Editing a minibinder against MraZ

The binder covers a patch of helix, strand and loop on its target, the transcriptional regulator MraZ from Verrucomicrobiota, where nonpolar side chains lie among charged and polar ones. It has 64 residues and meets this surface with two helices.

Target sequence: MSIFRHFRFGPLDRQLDTKGRISLPVDWRPPAEESFYLVKVKVFGVPGLRALTQGAFAKKLEDIEGLPDSTPRLRDQAKNMLFGATVEGNVSAQGKLTIPKALAEAHGMSLPGTVTLIGRGDSFEIFTPENATTLETAEAREREENSMINDVLNLS

Starting binder sequence: SEEIERYRRIIRIAQSIKDSFRAKMAASRPGSSVHENAASAYRMLSSLQRLLKRLLRRAERRAQ

All structures and binding outcomes here are computed, not measured. Each step ranks a variant with one binder edit against the incumbent, the best design so far.

Step 1. Could I13K boost binding, given that Ile13 in helix 1 rests against the target's Glu62 and Glu65? Prediction: No, it likely reduces binding, and Ile13 stays. The variant has no reliable pose, so any reason is tentative, but nonpolar packing may matter more here than complementary charge.

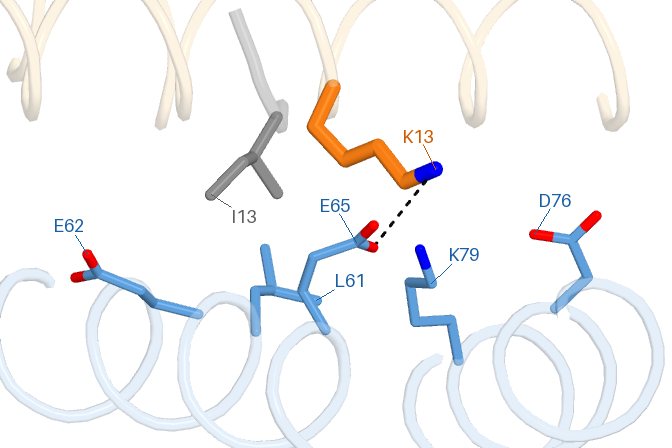
I13K near target Glu62 and Glu65, with the old side chain gray, the new one orange and target residues blue. These views use one predicted model apiece and draw its polar contacts as dashes; some don't hold up in repeat predictions, and the text doesn't count them.

Step 2. Met44 in helix 2 touches the target's Phe83, Thr86 and Val87 and has a backbone hydrogen bond to its Tyr37. Would M44Y be preferred over the incumbent? Prediction: No, the incumbent binds better. The variant cannot be placed with confidence; perhaps a rigid ring fits poorly where flexible methionine lies.

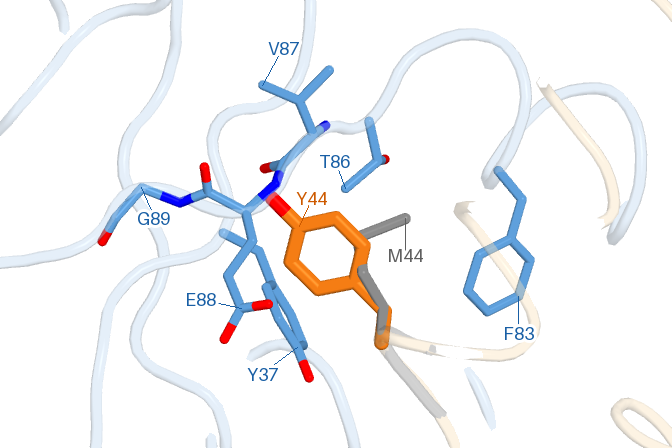
M44Y laid onto the earlier design's pose, with target Tyr37, Phe83, Thr86 and Val87.

Step 3. How does R54S change binding, when the binder's Arg54 in helix 2 only grazes the target's Glu33? Prediction: It erodes binding, so arginine stays. No dependable pose emerges, and so faint a starting contact does not explain the loss.

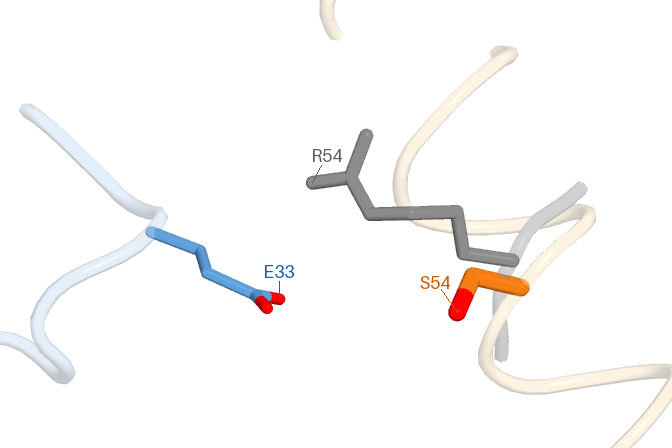
R54S beside target Glu33.

Step 4. Leu51 in helix 2 lies against the target's Glu33, Glu34 and Gln54. What is the verdict on L51N? Prediction: Very favourable; binding goes up greatly, and this variant becomes the incumbent. Asn51 hydrogen-bonds to Gln54, suggesting that an amide suits this polar edge better than leucine. Binder Leu48 also trades target Ala58 for Phe57, and Met44 loses its backbone hydrogen bond.

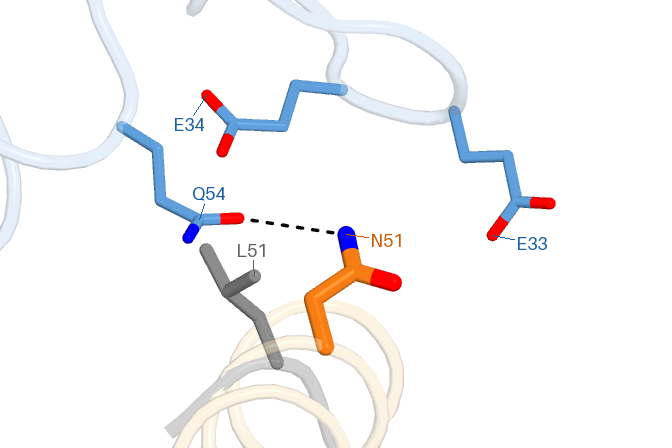
L51N with target Glu33, Glu34 and Gln54.

Step 5. Leu52 in helix 2 hardly reaches the target's Gln54. Is L52Y bad news for binding? Prediction: No, good news: binding rises, and the edit is carried forward. Tyr52 settles against target Gln54 and Ala58, probably because its ring spans a gap that leucine leaves open. Binder Asn51 gains packing with Gln54 as Leu48 loses it.

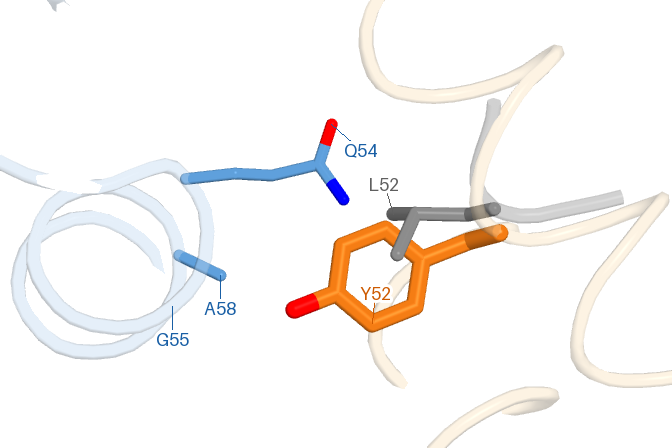
L52Y with target Gln54, Gly55 and Ala58.

Step 6. Could Y52F boost binding by removing the hydroxyl from the ring on the target's Gln54 and Ala58? Prediction: No, binding likely stays level, and Tyr52 remains. Phe52 keeps both contacts, which implies that the ring does the work.

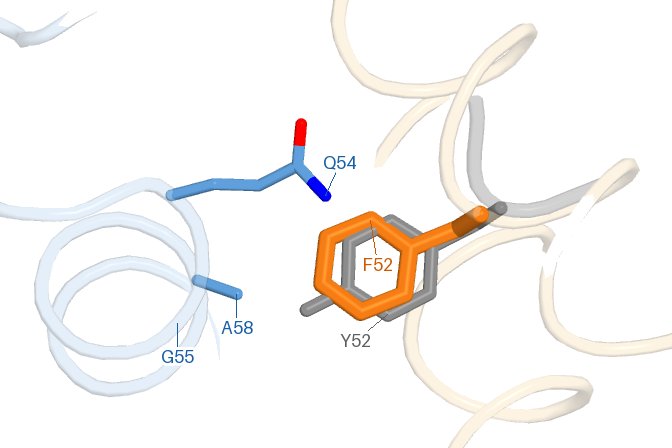
Y52F with target Gln54, Gly55 and Ala58.

Step 7. Leu48 in helix 2 leans on the target's Phe57. Would L48P be preferred? Prediction: No, the incumbent binds far better. Pro48 touches target Tyr37 and Gln54 instead. Hydrogen bonds appear elsewhere, but binder Asn51 and Tyr52 lose their packing against Gln54, and Lys24 loses a salt bridge to target Asp76. Proline probably distorts the helix.

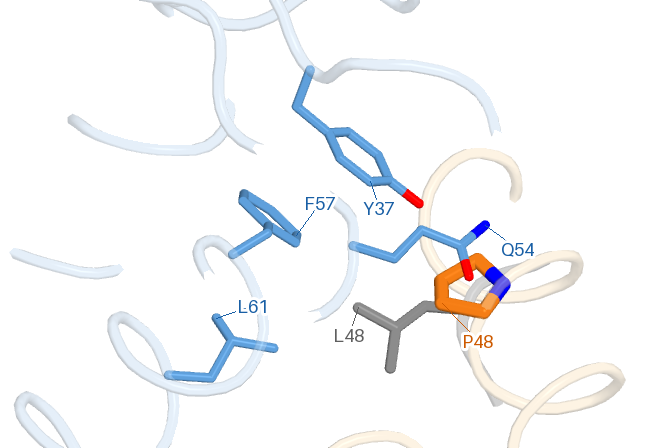
L48P with target Tyr37, Gln54 and Phe57.

Step 8. Ile17 in helix 1 contacts the target's Lys79 and Phe83. What does I17F do to binding? Prediction: It boosts binding, and Phe17 joins the incumbent. The ring keeps those partners and reaches target Leu61 and Ile64, apparently filling a nonpolar hollow more fully. Binder Phe21 also picks up target Lys79, while Leu48 shifts from target Phe57 to Gln54.

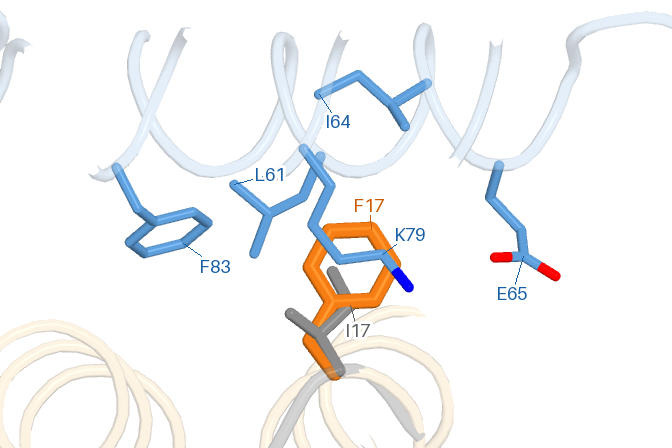
I17F with target Leu61, Ile64, Lys79 and Phe83.

Step 9. What verdict does F17W earn, enlarging the ring among the target's Leu61, Ile64, Lys79 and Phe83? Prediction: Neutral; binding is flat, and Phe17 stays. Trp17 retains these contacts and hydrogen-bonds to target Glu65, while binder Phe21 loses Lys79. Phenylalanine may already supply most of the useful packing.

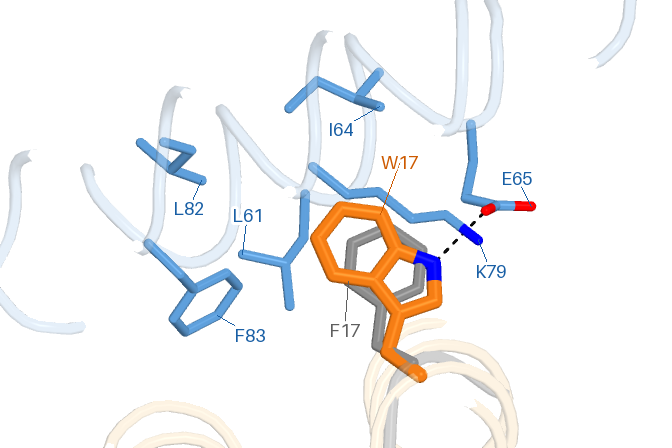
F17W with target Leu61, Ile64, Glu65, Lys79 and Phe83.

Step 10. Phe21 in helix 1 covers the target's Lys79 and Phe83. Is F21Y bad news? Prediction: No, it is neutral news, and Phe21 is kept. Tyr21 packs similarly and adds hydrogen bonds to target Asn80 and the Lys79 backbone. These may only repay the cost of taking the hydroxyl out of water.

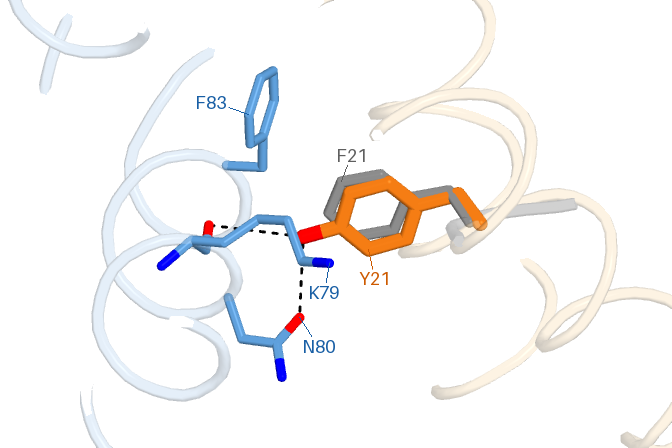
F21Y with target Lys79, Asn80 and Phe83.

Step 11. Could F21I strengthen binding by putting a branched side chain where the ring meets the target's Lys79 and Phe83? Prediction: No, it likely reduces binding sharply, and the incumbent stands. Ile21 merely brushes Phe83, so it seems too short to replace the ring.

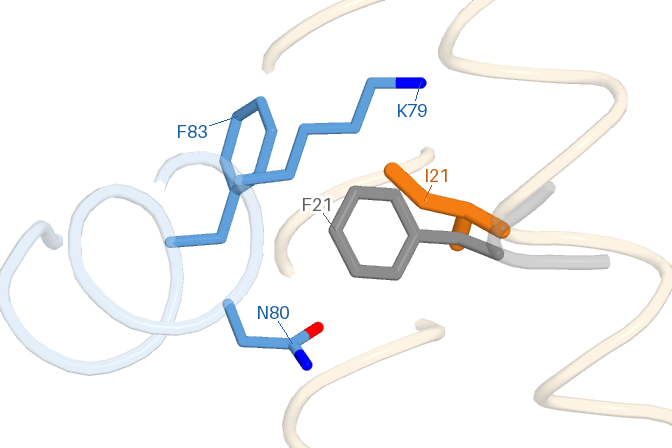
F21I with target Lys79, Asn80 and Phe83.

Step 12. The binder's Leu48 now rests on the target's Gln54. Would L48E be preferred for engaging the target? Prediction: No, the incumbent binds far better. Glu48 touches target Gln54 and Phe57 and hydrogen-bonds to Tyr37 and the Ala58 backbone, but partly burying a charge probably costs more than these return. Binder Ser47 also loses its hydrogen bond to target Glu88.

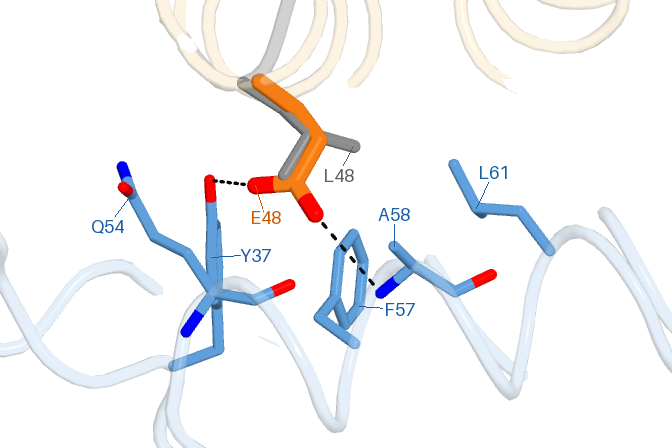
L48E with target Tyr37, Gln54, Phe57 and Ala58.

Step 13. The binder's Met44 nestles among the target's Tyr37, Phe83, Thr86 and Val87. How does M44R change binding? Prediction: It erodes binding severely, and methionine stays. Arg44 hydrogen-bonds to the backbones of Phe83 and Thr86 but keeps only the packing against Phe83. A charged group appears ill suited to this largely nonpolar site.

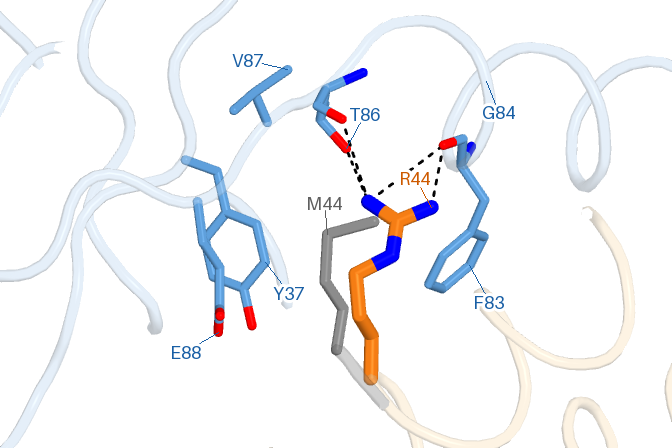
M44R with target Tyr37, Phe83, Thr86 and Val87.

Step 14. Ile10 in helix 1 sits against the target's Ala58 and Glu62. What is the verdict on I10R? Prediction: Neutral; binding is flat, and Ile10 remains. Arg10 keeps both contacts and forms a salt bridge with Glu62, but binder Arg6 loses its own, so one bridge seems simply to replace another.

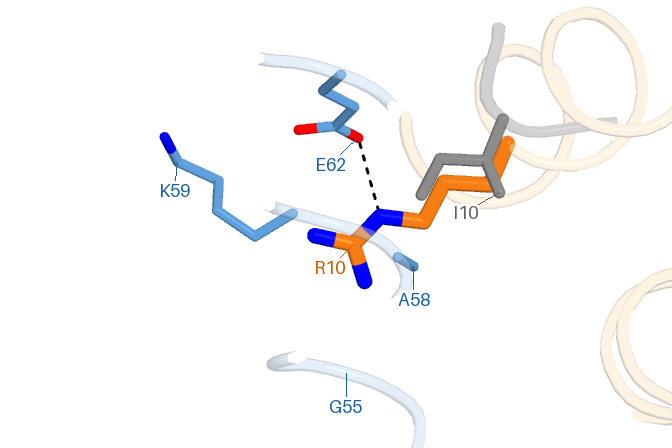
I10R with target Ala58 and Glu62.

Step 15. Is F21P bad news at the position where phenylalanine meets the target's Lys79 and Phe83? Prediction: Yes, binding suffers, and the edit is dropped. Pro21 makes no lasting contact, and binder Met44 loses Phe83 too. The missing ring is the likely cause, though the contacts do not explain why proline costs less than isoleucine.

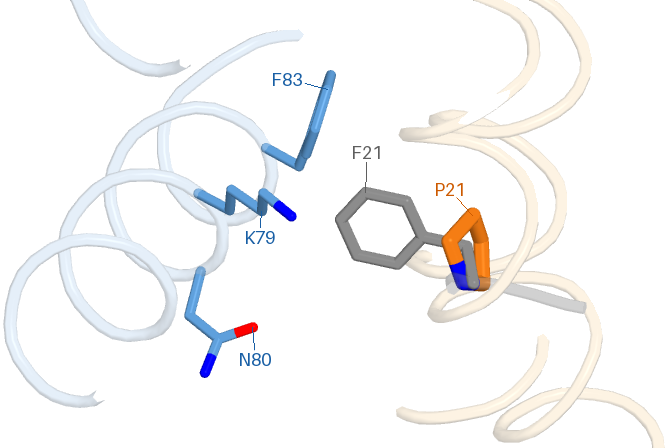
F21P with target Lys79, Asn80 and Phe83.

Step 16. Could L48I boost binding by reshaping the side chain next to the target's Gln54? Prediction: No, binding likely stays level, so Leu48 is retained. Ile48 contacts target Tyr37 and Phe57 instead, and binder Ser47 loses its bond to target Glu88. The site seems to accept different nonpolar shapes.

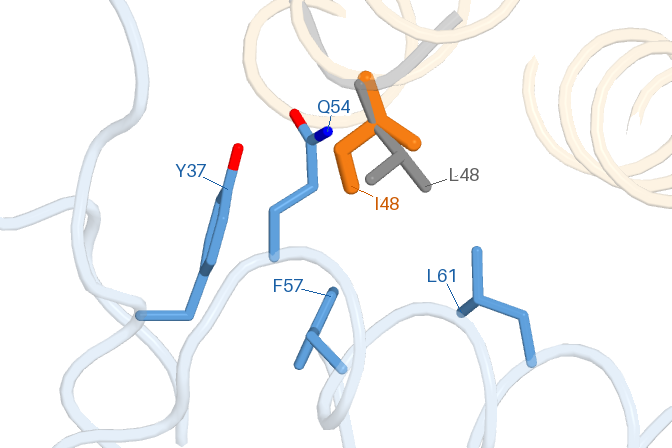
L48I with target Tyr37, Gln54 and Phe57.

Step 17. The binder's Phe17 spans the target's Leu61, Ile64, Lys79 and Phe83. Would F17Q be preferred? Prediction: No, the incumbent binds far better. Gln17 holds only Lys79, and binder Ile13, Phe21 and Met44 lose some packing as well. Despite new hydrogen bonds from helix 2, a smaller polar side chain probably leaves the hollow underfilled.

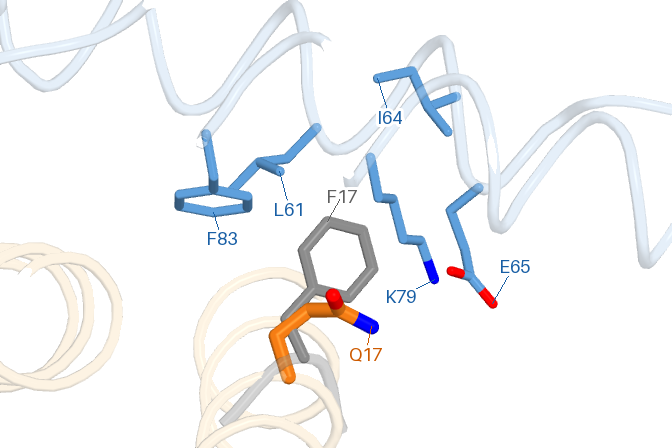
F17Q with target Leu61, Ile64, Lys79 and Phe83.

Step 18. Ala41 in helix 2 touches the target's Phe83. How does A41I affect binding? Prediction: It erodes binding, and alanine stays. Ile41 adds target Val87, but binder Met44 loses target Phe83 and Thr86, and Phe21 loses target Lys79. The extra bulk plausibly pushes its neighbours out of place.

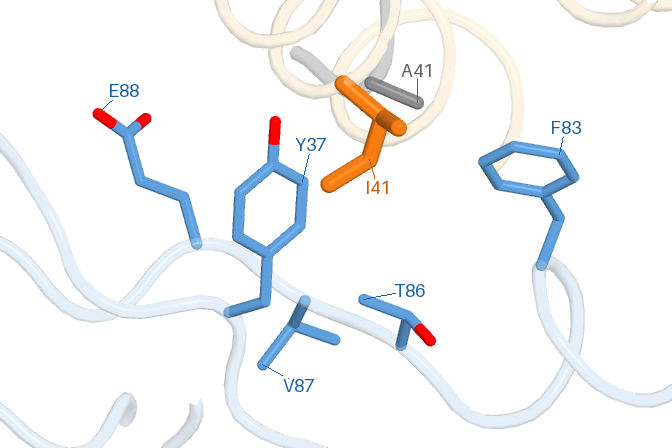
A41I, with the old binder laid onto the new pose, near target Phe83, Thr86 and Val87.

Step 19. What verdict goes to L48F, which replaces the leucine on the target's Gln54 with a ring? Prediction: Neutral; binding is flat, and the incumbent stands. Phe48 reaches target Tyr37, Gln54, Phe57, Ala58 and Leu61. This fits a site tolerant of nonpolar side chains, though the contacts leave the lack of gain unexplained.

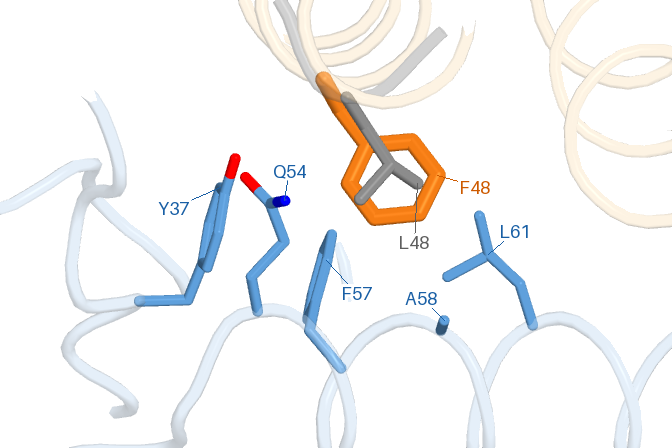
L48F with target Tyr37, Gln54, Phe57, Ala58 and Leu61.

The best design overall carries L51N, L52Y and I17F. It is predicted to bind far better than the start, with a confidently modelled interface.

Final binder sequence: SEEIERYRRIIRIAQSFKDSFRAKMAASRPGSSVHENAASAYRMLSSLQRNYKRLLRRAERRAQ

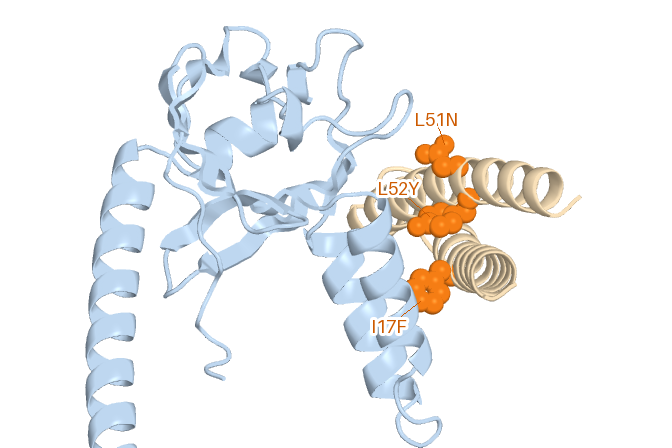
The whole final complex, with the target pale blue, the binder pale orange and side chains that differ from the start as orange spheres.

The predictions favor a nonpolar core around the target's Phe83, with aromatic rings at binder positions 17 and 21, a small alanine at 41 and a flexible methionine at 44. Beside the target's Gln54, they favor asparagine at binder position 51 and an aromatic ring at 52, while leucine, isoleucine and phenylalanine serve about equally at 48. Binder Ile13 and Arg54 are preferred over the one replacement tried for each, and Arg6 and Arg9, never edited, form salt bridges with the target's Glu62.

Extra hydrogen bonds from the rings bring no predicted gain. The things to avoid in the binder are charge at 13, 44 or 48, proline at 21 or 48, added bulk at 41 or 44, and the loss of either ring at 17 or 21.